Designing a minibinder against the TrmE N-terminal domain

This site on the N-terminal domain of the bacterial GTP-binding protein TrmE mixes nonpolar side chains with charged groups and exposed backbone. A binder has to cover the greasy surface without leaving polar groups buried and unpaired. The design here is a 65-residue minibinder that meets the site with two helices.

Target sequence: MNDLDTIASISTAIGMGAIGIIRVSGDRAIEIVDKIFKTSSKKTLIDMSTHTIHYGHIVDQNNEVIDEVLVMLMKAPRTFTREDVVEINCHGGIVPMELILMNIIKNGARIAERGEFTKRAFLNGRIDLSQVEAVMDIIEAKTELSLKQAIKSWN

Starting binder: SEKEEVLKMINKVLKAKLENLKQSLKDLKEGPKSEKEFEEYAAYFLEEVQSSKDFAELAYEYINQ

A model of the two together, with the target as the first chain:
Amino acid sequence: MNDLDTIASISTAIGMGAIGIIRVSGDRAIEIVDKIFKTSSKKTLIDMSTHTIHYGHIVDQNNEVIDEVLVMLMKAPRTFTREDVVEINCHGGIVPMELILMNIIKNGARIAERGEFTKRAFLNGRIDLSQVEAVMDIIEAKTELSLKQAIKSWN
Amino acid sequence: SEKEEVLKMINKVLKAKLENLKQSLKDLKEGPKSEKEFEEYAAYFLEEVQSSKDFAELAYEYINQ
């Protein structure tokens, strides 16, 4: 475990439907998000299993809801940065996304510098571009199956 | 219900993740002007690949519970 601080950033490449993505990495990533994430579950994020998705809401310091979110919880070391990583996927466009980021910073994270997640990532391997298309095919297949199952559940 | 809201959000997030992934790959193929820039774009693309893969797997598990 490194002495590096916990960093947070907005991923802003958003398609139609305007989902905001906020990524947090570091020793305090789970702790910080747990302070502001409210869910119907009786467990805290700290006690939940790695590689899980959780529905709930992000609140401000007055316990007022900022946005409805999905939280993706990924515990070290099987993460991009080799640290604990939490992703927050929110509805609300620029204003709620910025409010959530500011709340995370207020609770102890630092805004990531350009390329800082990558610097923390383990860099022993290189991407082979011919393999990238195969990986994307797998991702698209799993995405399509997940969407089909969601449609069935609605019916 | 909570399940209906989660399924709606999953659909939106999957679409956004796919768009981000496609854009980051396009950026990697077209953007770098040096080997250093290529490594930076590739590292960002790898981050998006990992994030998208994780979300799709977790979403699939949620839907099938």

All structures here are predicted, and every binding outcome is computed from their interfaces rather than measured. Each step edits the parent sequence, meaning the best design up to that point.

Step 1. E48Y+F55L+L58F alters the binder's second helix. Glu48 forms a salt bridge with target Arg23, Phe55 rests on target Ile53, Leu70 and Met72, and Leu58 meets target His51, Thr52, Ile53 and Met72. The variant's predicted affinity probably sinks below that of the parent sequence, which stays. No reliable bound arrangement emerges. Losing the salt bridge while reshaping two nonpolar contacts is a plausible cause, but the effects cannot be separated.

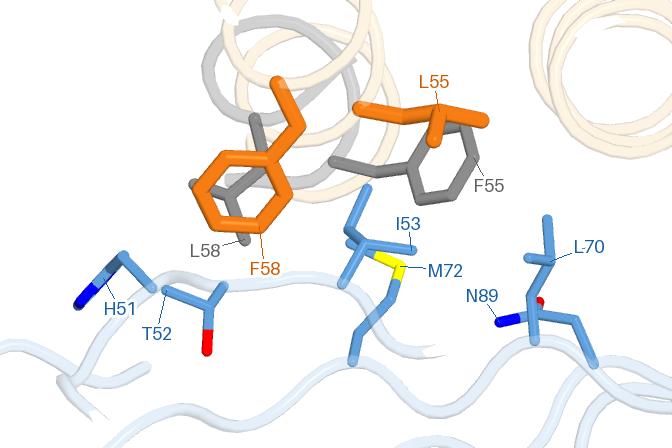
L58F and F55L beside target Ile53, Leu70 and Met72, with old side chains gray, new ones orange and target residues blue. Dashes in these pictures mark polar contacts in a single prediction; the text follows the consensus of the predictions, so the two can differ.

Step 2. In E2I+Y44F+A59N, binder Glu2 lies against target Tyr55, while Tyr44 and Ala59 only graze target Ser11 and Ile53, respectively. As a variant of the parent sequence, this is predicted to be a weaker binder, and it is dropped. Its placement on the target is uncertain, so contacts offer no explanation.

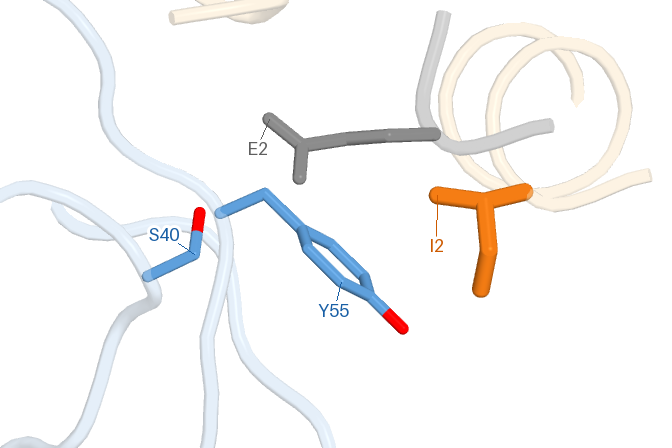
E2I with target Ser40 and Tyr55.

Step 3. The change is K12L+V13T, in the first helix, where both old residues touch target Ile19 and Val13 also reaches target Asn89. The modelled hold on the target is neither appreciably tighter nor looser, and the parent sequence stands. Both new residues keep the same partners, while binder Glu5 gains contact with target Glu68 and binder Asn20 hydrogen-bonds to target Ser11. Threonine's valine-like shape and leucine's resemblance to the lysine stem may explain the tolerance.

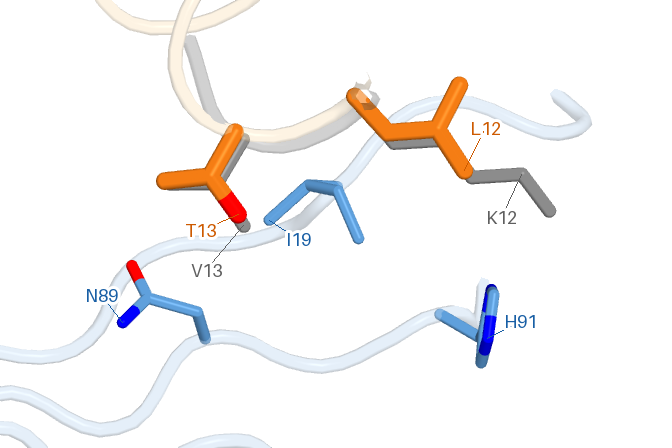
V13T and K12L near target Ile19, Asn89 and His91, with the old binder overlaid on the new pose.

Step 4. V6T+L46I replaces binder Val6, which sits on target Tyr55 and Leu70, and Leu46, which just brushes target Phe80. Computed binding strength seems higher than for the parent sequence, and both edits carry forward. Thr6 retains only Tyr55, but Ile46 nestles among target Phe80, Thr118, Ile127, Leu129 and Val132. Binder Lys12 also picks up target His91. Isoleucine's fit to that largely nonpolar patch is the likeliest benefit, although neither edit is tested alone.

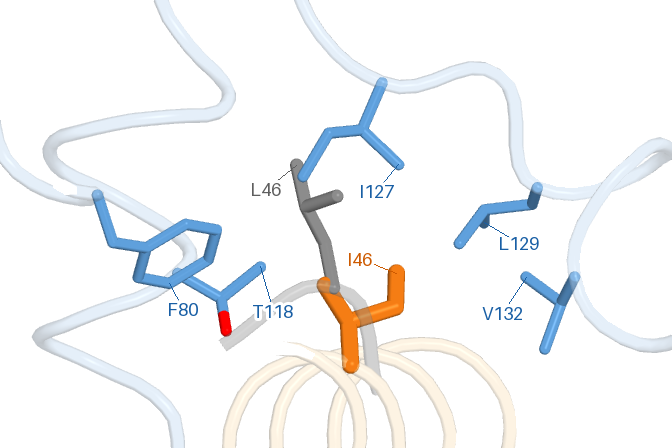
L46I with target Phe80, Thr118, Ile127, Leu129 and Val132.

Step 5. E5K+N11D+L18K+E47D spans both helices. Binder Glu5 touches target Tyr55 near the like-charged Glu68, Asn11 meets target Leu147, and Leu18 meets target Glu140. Glu47 pairs with target Arg23 and makes hydrogen bonds along target Gly115 to Thr118. The variant's modelled affinity probably falls far below that of the parent sequence, so it is discarded. The prediction settles on no dependable complex. Three charge changes on one helix may disturb docking, but no single edit can be blamed.

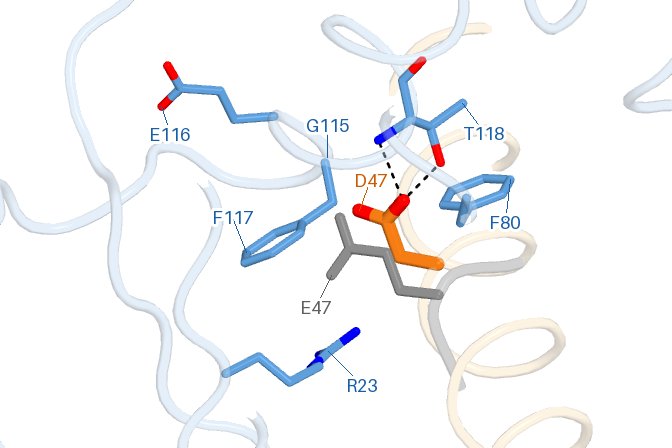
E47D with target Arg23, Phe80 and Gly115 to Thr118.

Step 6. L21F+A43P+E57D replaces Leu21, in marginal contact with target Met136 and Ile139; Ala43, which touches target Gly115 and Thr118 and bonds to the latter through its backbone; and Glu57, salt-bridged to target Lys142. This variant is a weaker binder in the prediction, and the parent sequence remains. Phe21 and Asp57 find no lasting partner, and Pro43 touches Thr118 without the hydrogen bond. Binder Lys17 loses its salt bridge to target Glu87, though binder Tyr44 gains a hydrogen bond to target Arg114. The lost polar pairings probably contribute: proline has no backbone NH to donate, and aspartate reaches less far than glutamate.

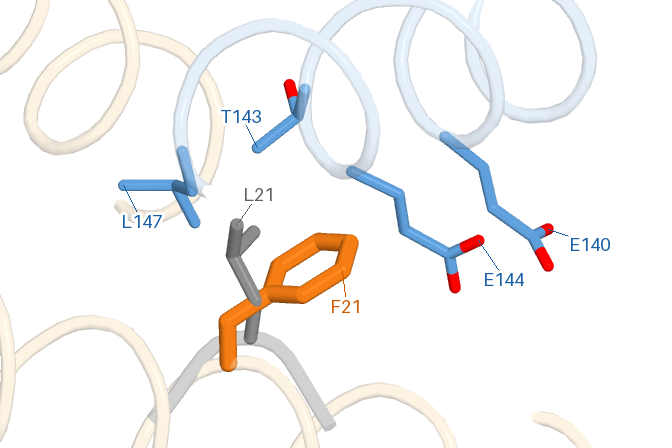
L21F near target Glu140, Thr143, Glu144 and Leu147, with the old binder overlaid on the new pose.

Step 7. The change is L58V alone, where the binder's leucine lies against target His51, Thr52, Ile53 and Met72. The predicted effect is a tighter hold, and the edit joins the parent sequence. Valine keeps all four partners. Binder Thr6 gains target Leu70, while a few other first-helix contacts lapse. The smaller side chain plausibly lets the helix settle more comfortably against the target's strands.

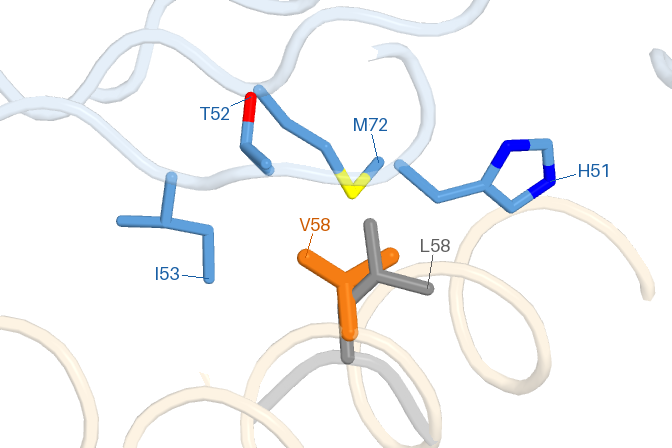
L58V with target His51, Thr52, Ile53 and Met72, the old binder overlaid on the new pose.

Step 8. In I10Y+E39K+E48Y, binder Ile10 skims target Leu70, Glu39 has no regular partner, and Glu48 hydrogen-bonds to target Ser11 and pairs with target Arg23. Predicted binding strength seems far lower than for the parent sequence, and the edits are dropped. The binder cannot be placed with confidence. E48Y is shared with step 1, which suggests that Arg23 favors an acidic partner here, though neither step isolates it.

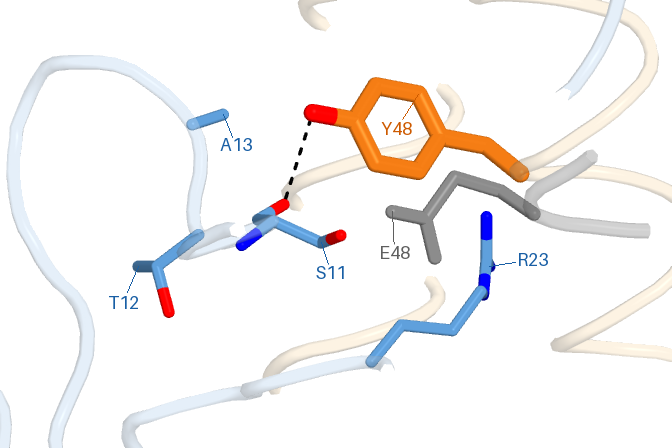
E48Y with target Ser11, Thr12, Ala13 and Arg23.

Step 9. V13T+Y44N+E47D+S51A edits four contact residues. Binder Val13 touches target Ile19 and Asn89, and Tyr44 leans on target Arg114. Glu47 pairs with target Arg23 and touches target Phe117, while Ser51 hydrogen-bonds to target Arg23 and Glu87. The variant's computed affinity probably rises above that of the parent sequence, and all four edits are kept. Thr13 retains Asn89, Asn44 retains Arg114, and Ala51 rests on Arg23, while binder Ile46 loses target Phe80. Asp47 gives up the salt bridge but makes a backbone hydrogen bond to Arg23 and hydrogen-bonds with both the backbone and side chain of target Thr118. This close polar network may outweigh the losses, although the credit belongs to the set.

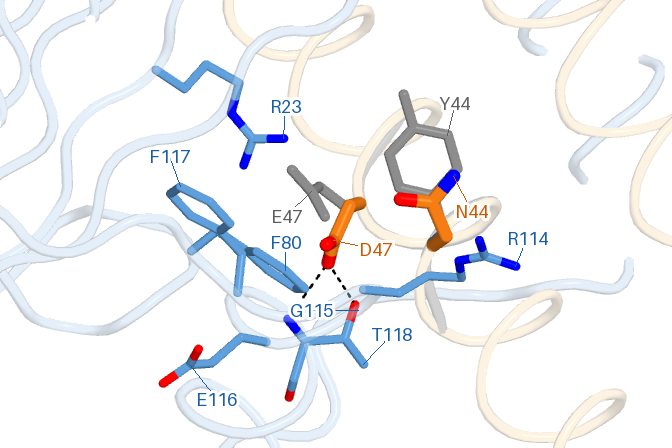
E47D and Y44N near target Arg23, Arg114, Phe117 and Thr118, with the old binder overlaid on the new pose.

Step 10. L7Y+V58F replaces binder Leu7, against target Ala150, and Val58, against target His51, Thr52, Ile53 and Met72. As a variant of the parent sequence, it is expected to be a much weaker binder and is set aside. Tyr7 touches target Ser153 instead, Phe58 adds target Met74, and binder Thr6 loses target Leu70. The ring at position 58 may be too bulky for close seating, though Tyr7 could also contribute.

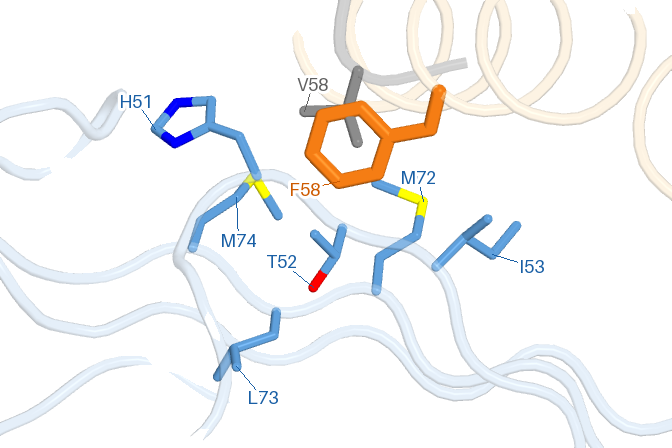
V58F with target His51 to Ile53 and Met72 to Met74.

Step 11. The change is T13V+N44I+Q50G, whose old residues touch target Asn89, Arg114 and Phe80, respectively. The modelled hold is looser, so the parent sequence stays. The binder shifts on the target: Val13 adds target Ile19, Ile44 keeps Arg114, and Gly50 hardly reaches Phe80. Glycine removes a packing side chain and tends to destabilize helices, making it a reasonable but unproven suspect.

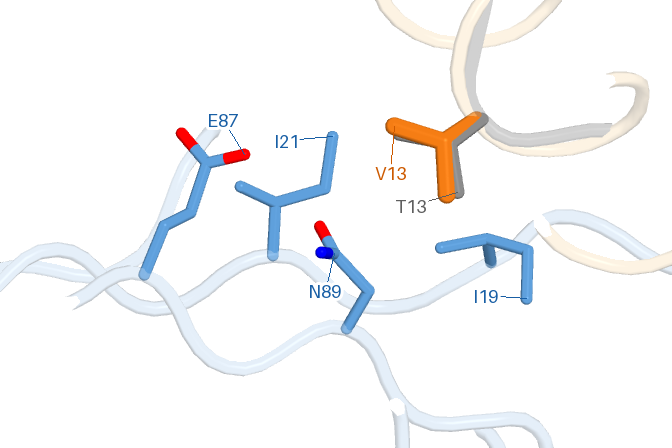
T13V near target Ile19, Ile21, Glu87 and Asn89, with the old binder overlaid on the new pose.

Step 12. L14T+V58I alters binder Leu14, which contacts target Thr143, and Val58, on target His51 to Ile53 and Met72. Computed binding strength seems far lower than for the parent sequence, and neither edit is kept. Thr14 has no stable contact, while Ile58 extends to target Met74. Binder Asp47 loses its backbone bond to target Thr118, and binder Phe55 leaves target Ile53. Extra bulk at position 58 may again unseat the helix, with the loss of Leu14 another possible cost.

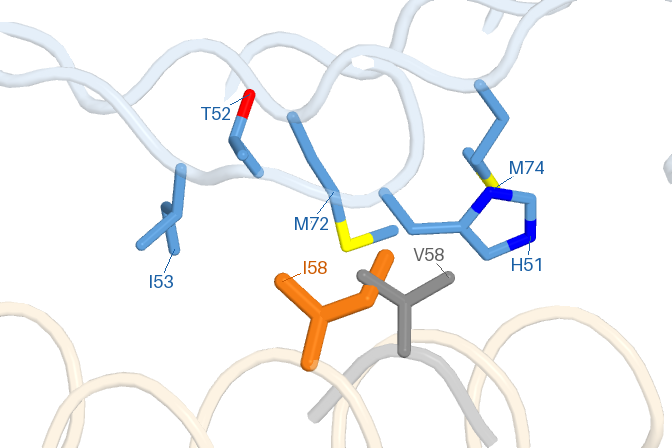
V58I with target His51, Thr52, Ile53, Met72 and Met74.

Step 13. In K12L+D27E+Y62W, binder Lys12 lies on target Ile19, Asp27 has no consistent partner, and Tyr62 grazes target Ile53. The variant's predicted affinity probably climbs above that of the parent sequence, and all three edits carry forward. Leu12 keeps Ile19, Glu27 and Trp62 only brush target Arg114 and Ile53, and binder Glu5 gains contact with target Glu68. These small differences do not explain the gain, and K12L brought no clear benefit alongside V13T in step 3.

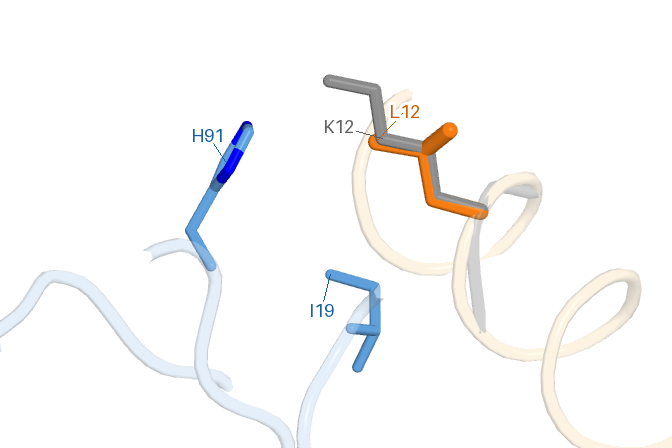
K12L near target Ile19 and His91, with the old binder overlaid on the new pose.

Step 14. Y41W enlarges a binder ring that rests on target Arg114. This variant is modelled as a much weaker binder than the parent sequence and is dropped. Trp41 scarcely touches the arginine. As this is the only edit, the loss belongs to it, perhaps because the larger indole cannot lie against Arg114 as tyrosine does.

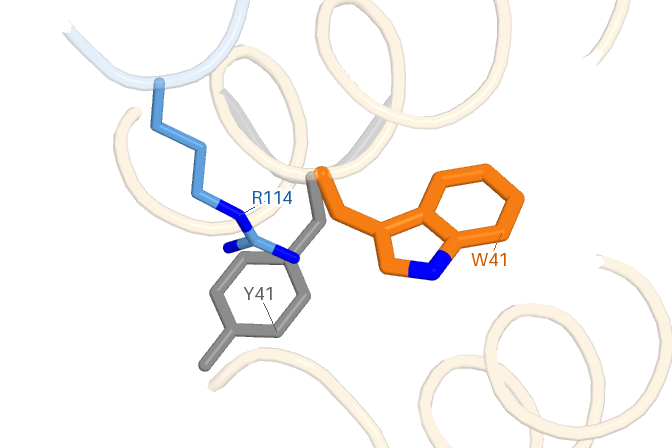
Y41W with target Arg114.

Step 15. The change is E19A+A42F+V49A, where binder Glu19 and Val49 lack persistent target contacts and Ala42 just reaches target Ile139. The predicted hold is looser, and the parent sequence stands. The new residues make only glancing contacts: Ala19 with target Ala13 and Met16, Phe42 with target Val132, and Ala49 with target Val135 and Ile139. The interface gives no clear reason, though packing within the binder might suffer.

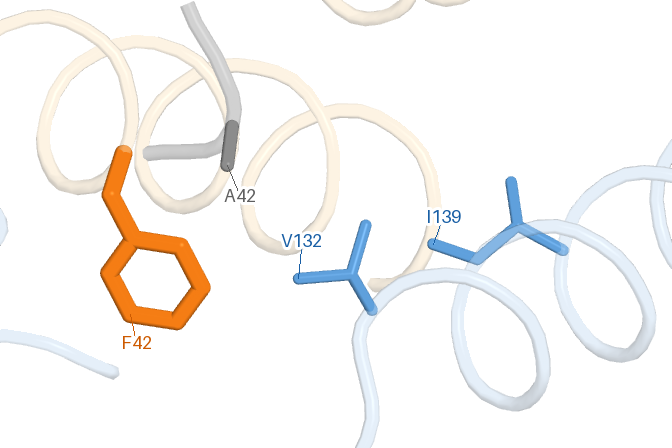
A42F with target Val132 and Ile139.

Step 16. F55E replaces the binder ring that covers target Ile53 and Met72. Predicted binding strength seems far lower than for the parent sequence, and the edit is discarded. Glu55 gains a salt bridge to target Arg23 but leaves Ile53 and lies against target Met72, Met74 and Glu87. Burying a carboxylate beside methionines and another acid probably costs more than the salt bridge returns.

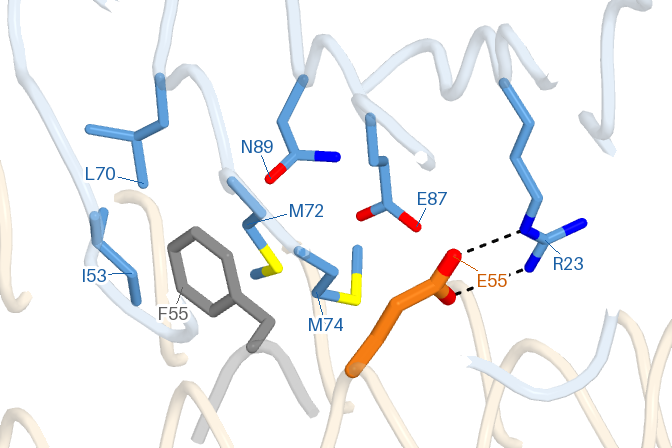
F55E with target Arg23, Ile53, Met72, Met74 and Glu87.

The best design overall comes from step 13 and is predicted to bind far better than the start, with a confidently modelled interface. It carries V6T+K12L+V13T+D27E+Y44N+L46I+E47D+S51A+L58V+Y62W.

Final binder: SEKEETLKMINLTLKAKLENLKQSLKELKEGPKSEKEFEEYAANFIDEVQASKDFAEVAYEWINQ

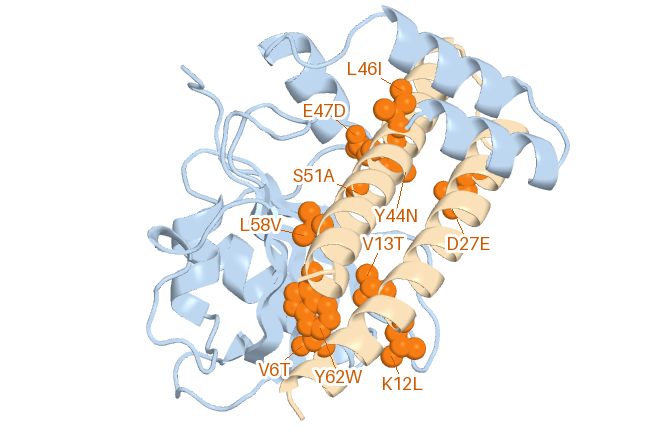
The whole final complex, with the target pale blue, the binder pale orange and side chains that differ from the start as orange spheres.

The predictions favor a binder whose second helix matches the site closely in size and chemistry. Single edits give the clearest preferences: a small nonpolar valine at position 58 against target His51 to Ile53 and Met72, phenylalanine over an acid at 55, and tyrosine over tryptophan at 41 beside target Arg114. Grouped edits support, less directly, Ile46 against target Thr118 and Val135, Asp47 hydrogen-bonded to target Thr118, Glu48 paired with target Arg23, and Gln50 on target Phe80.

On the binder's first helix, Thr6, Leu12 and Thr13 cover target Leu70, Ile19 and Asn89, respectively. Met9 lies across target Tyr55 and Leu70, Lys17 pairs with target Glu87, and Asn20 hydrogen-bonds to target Ser11 and Ala13, although these three are never varied. The predictions argue against added bulk at binder positions 41 and 58 and a negative charge at 55 and, more tentatively, against proline at 43, glycine at 50 and removal of the acid at 48.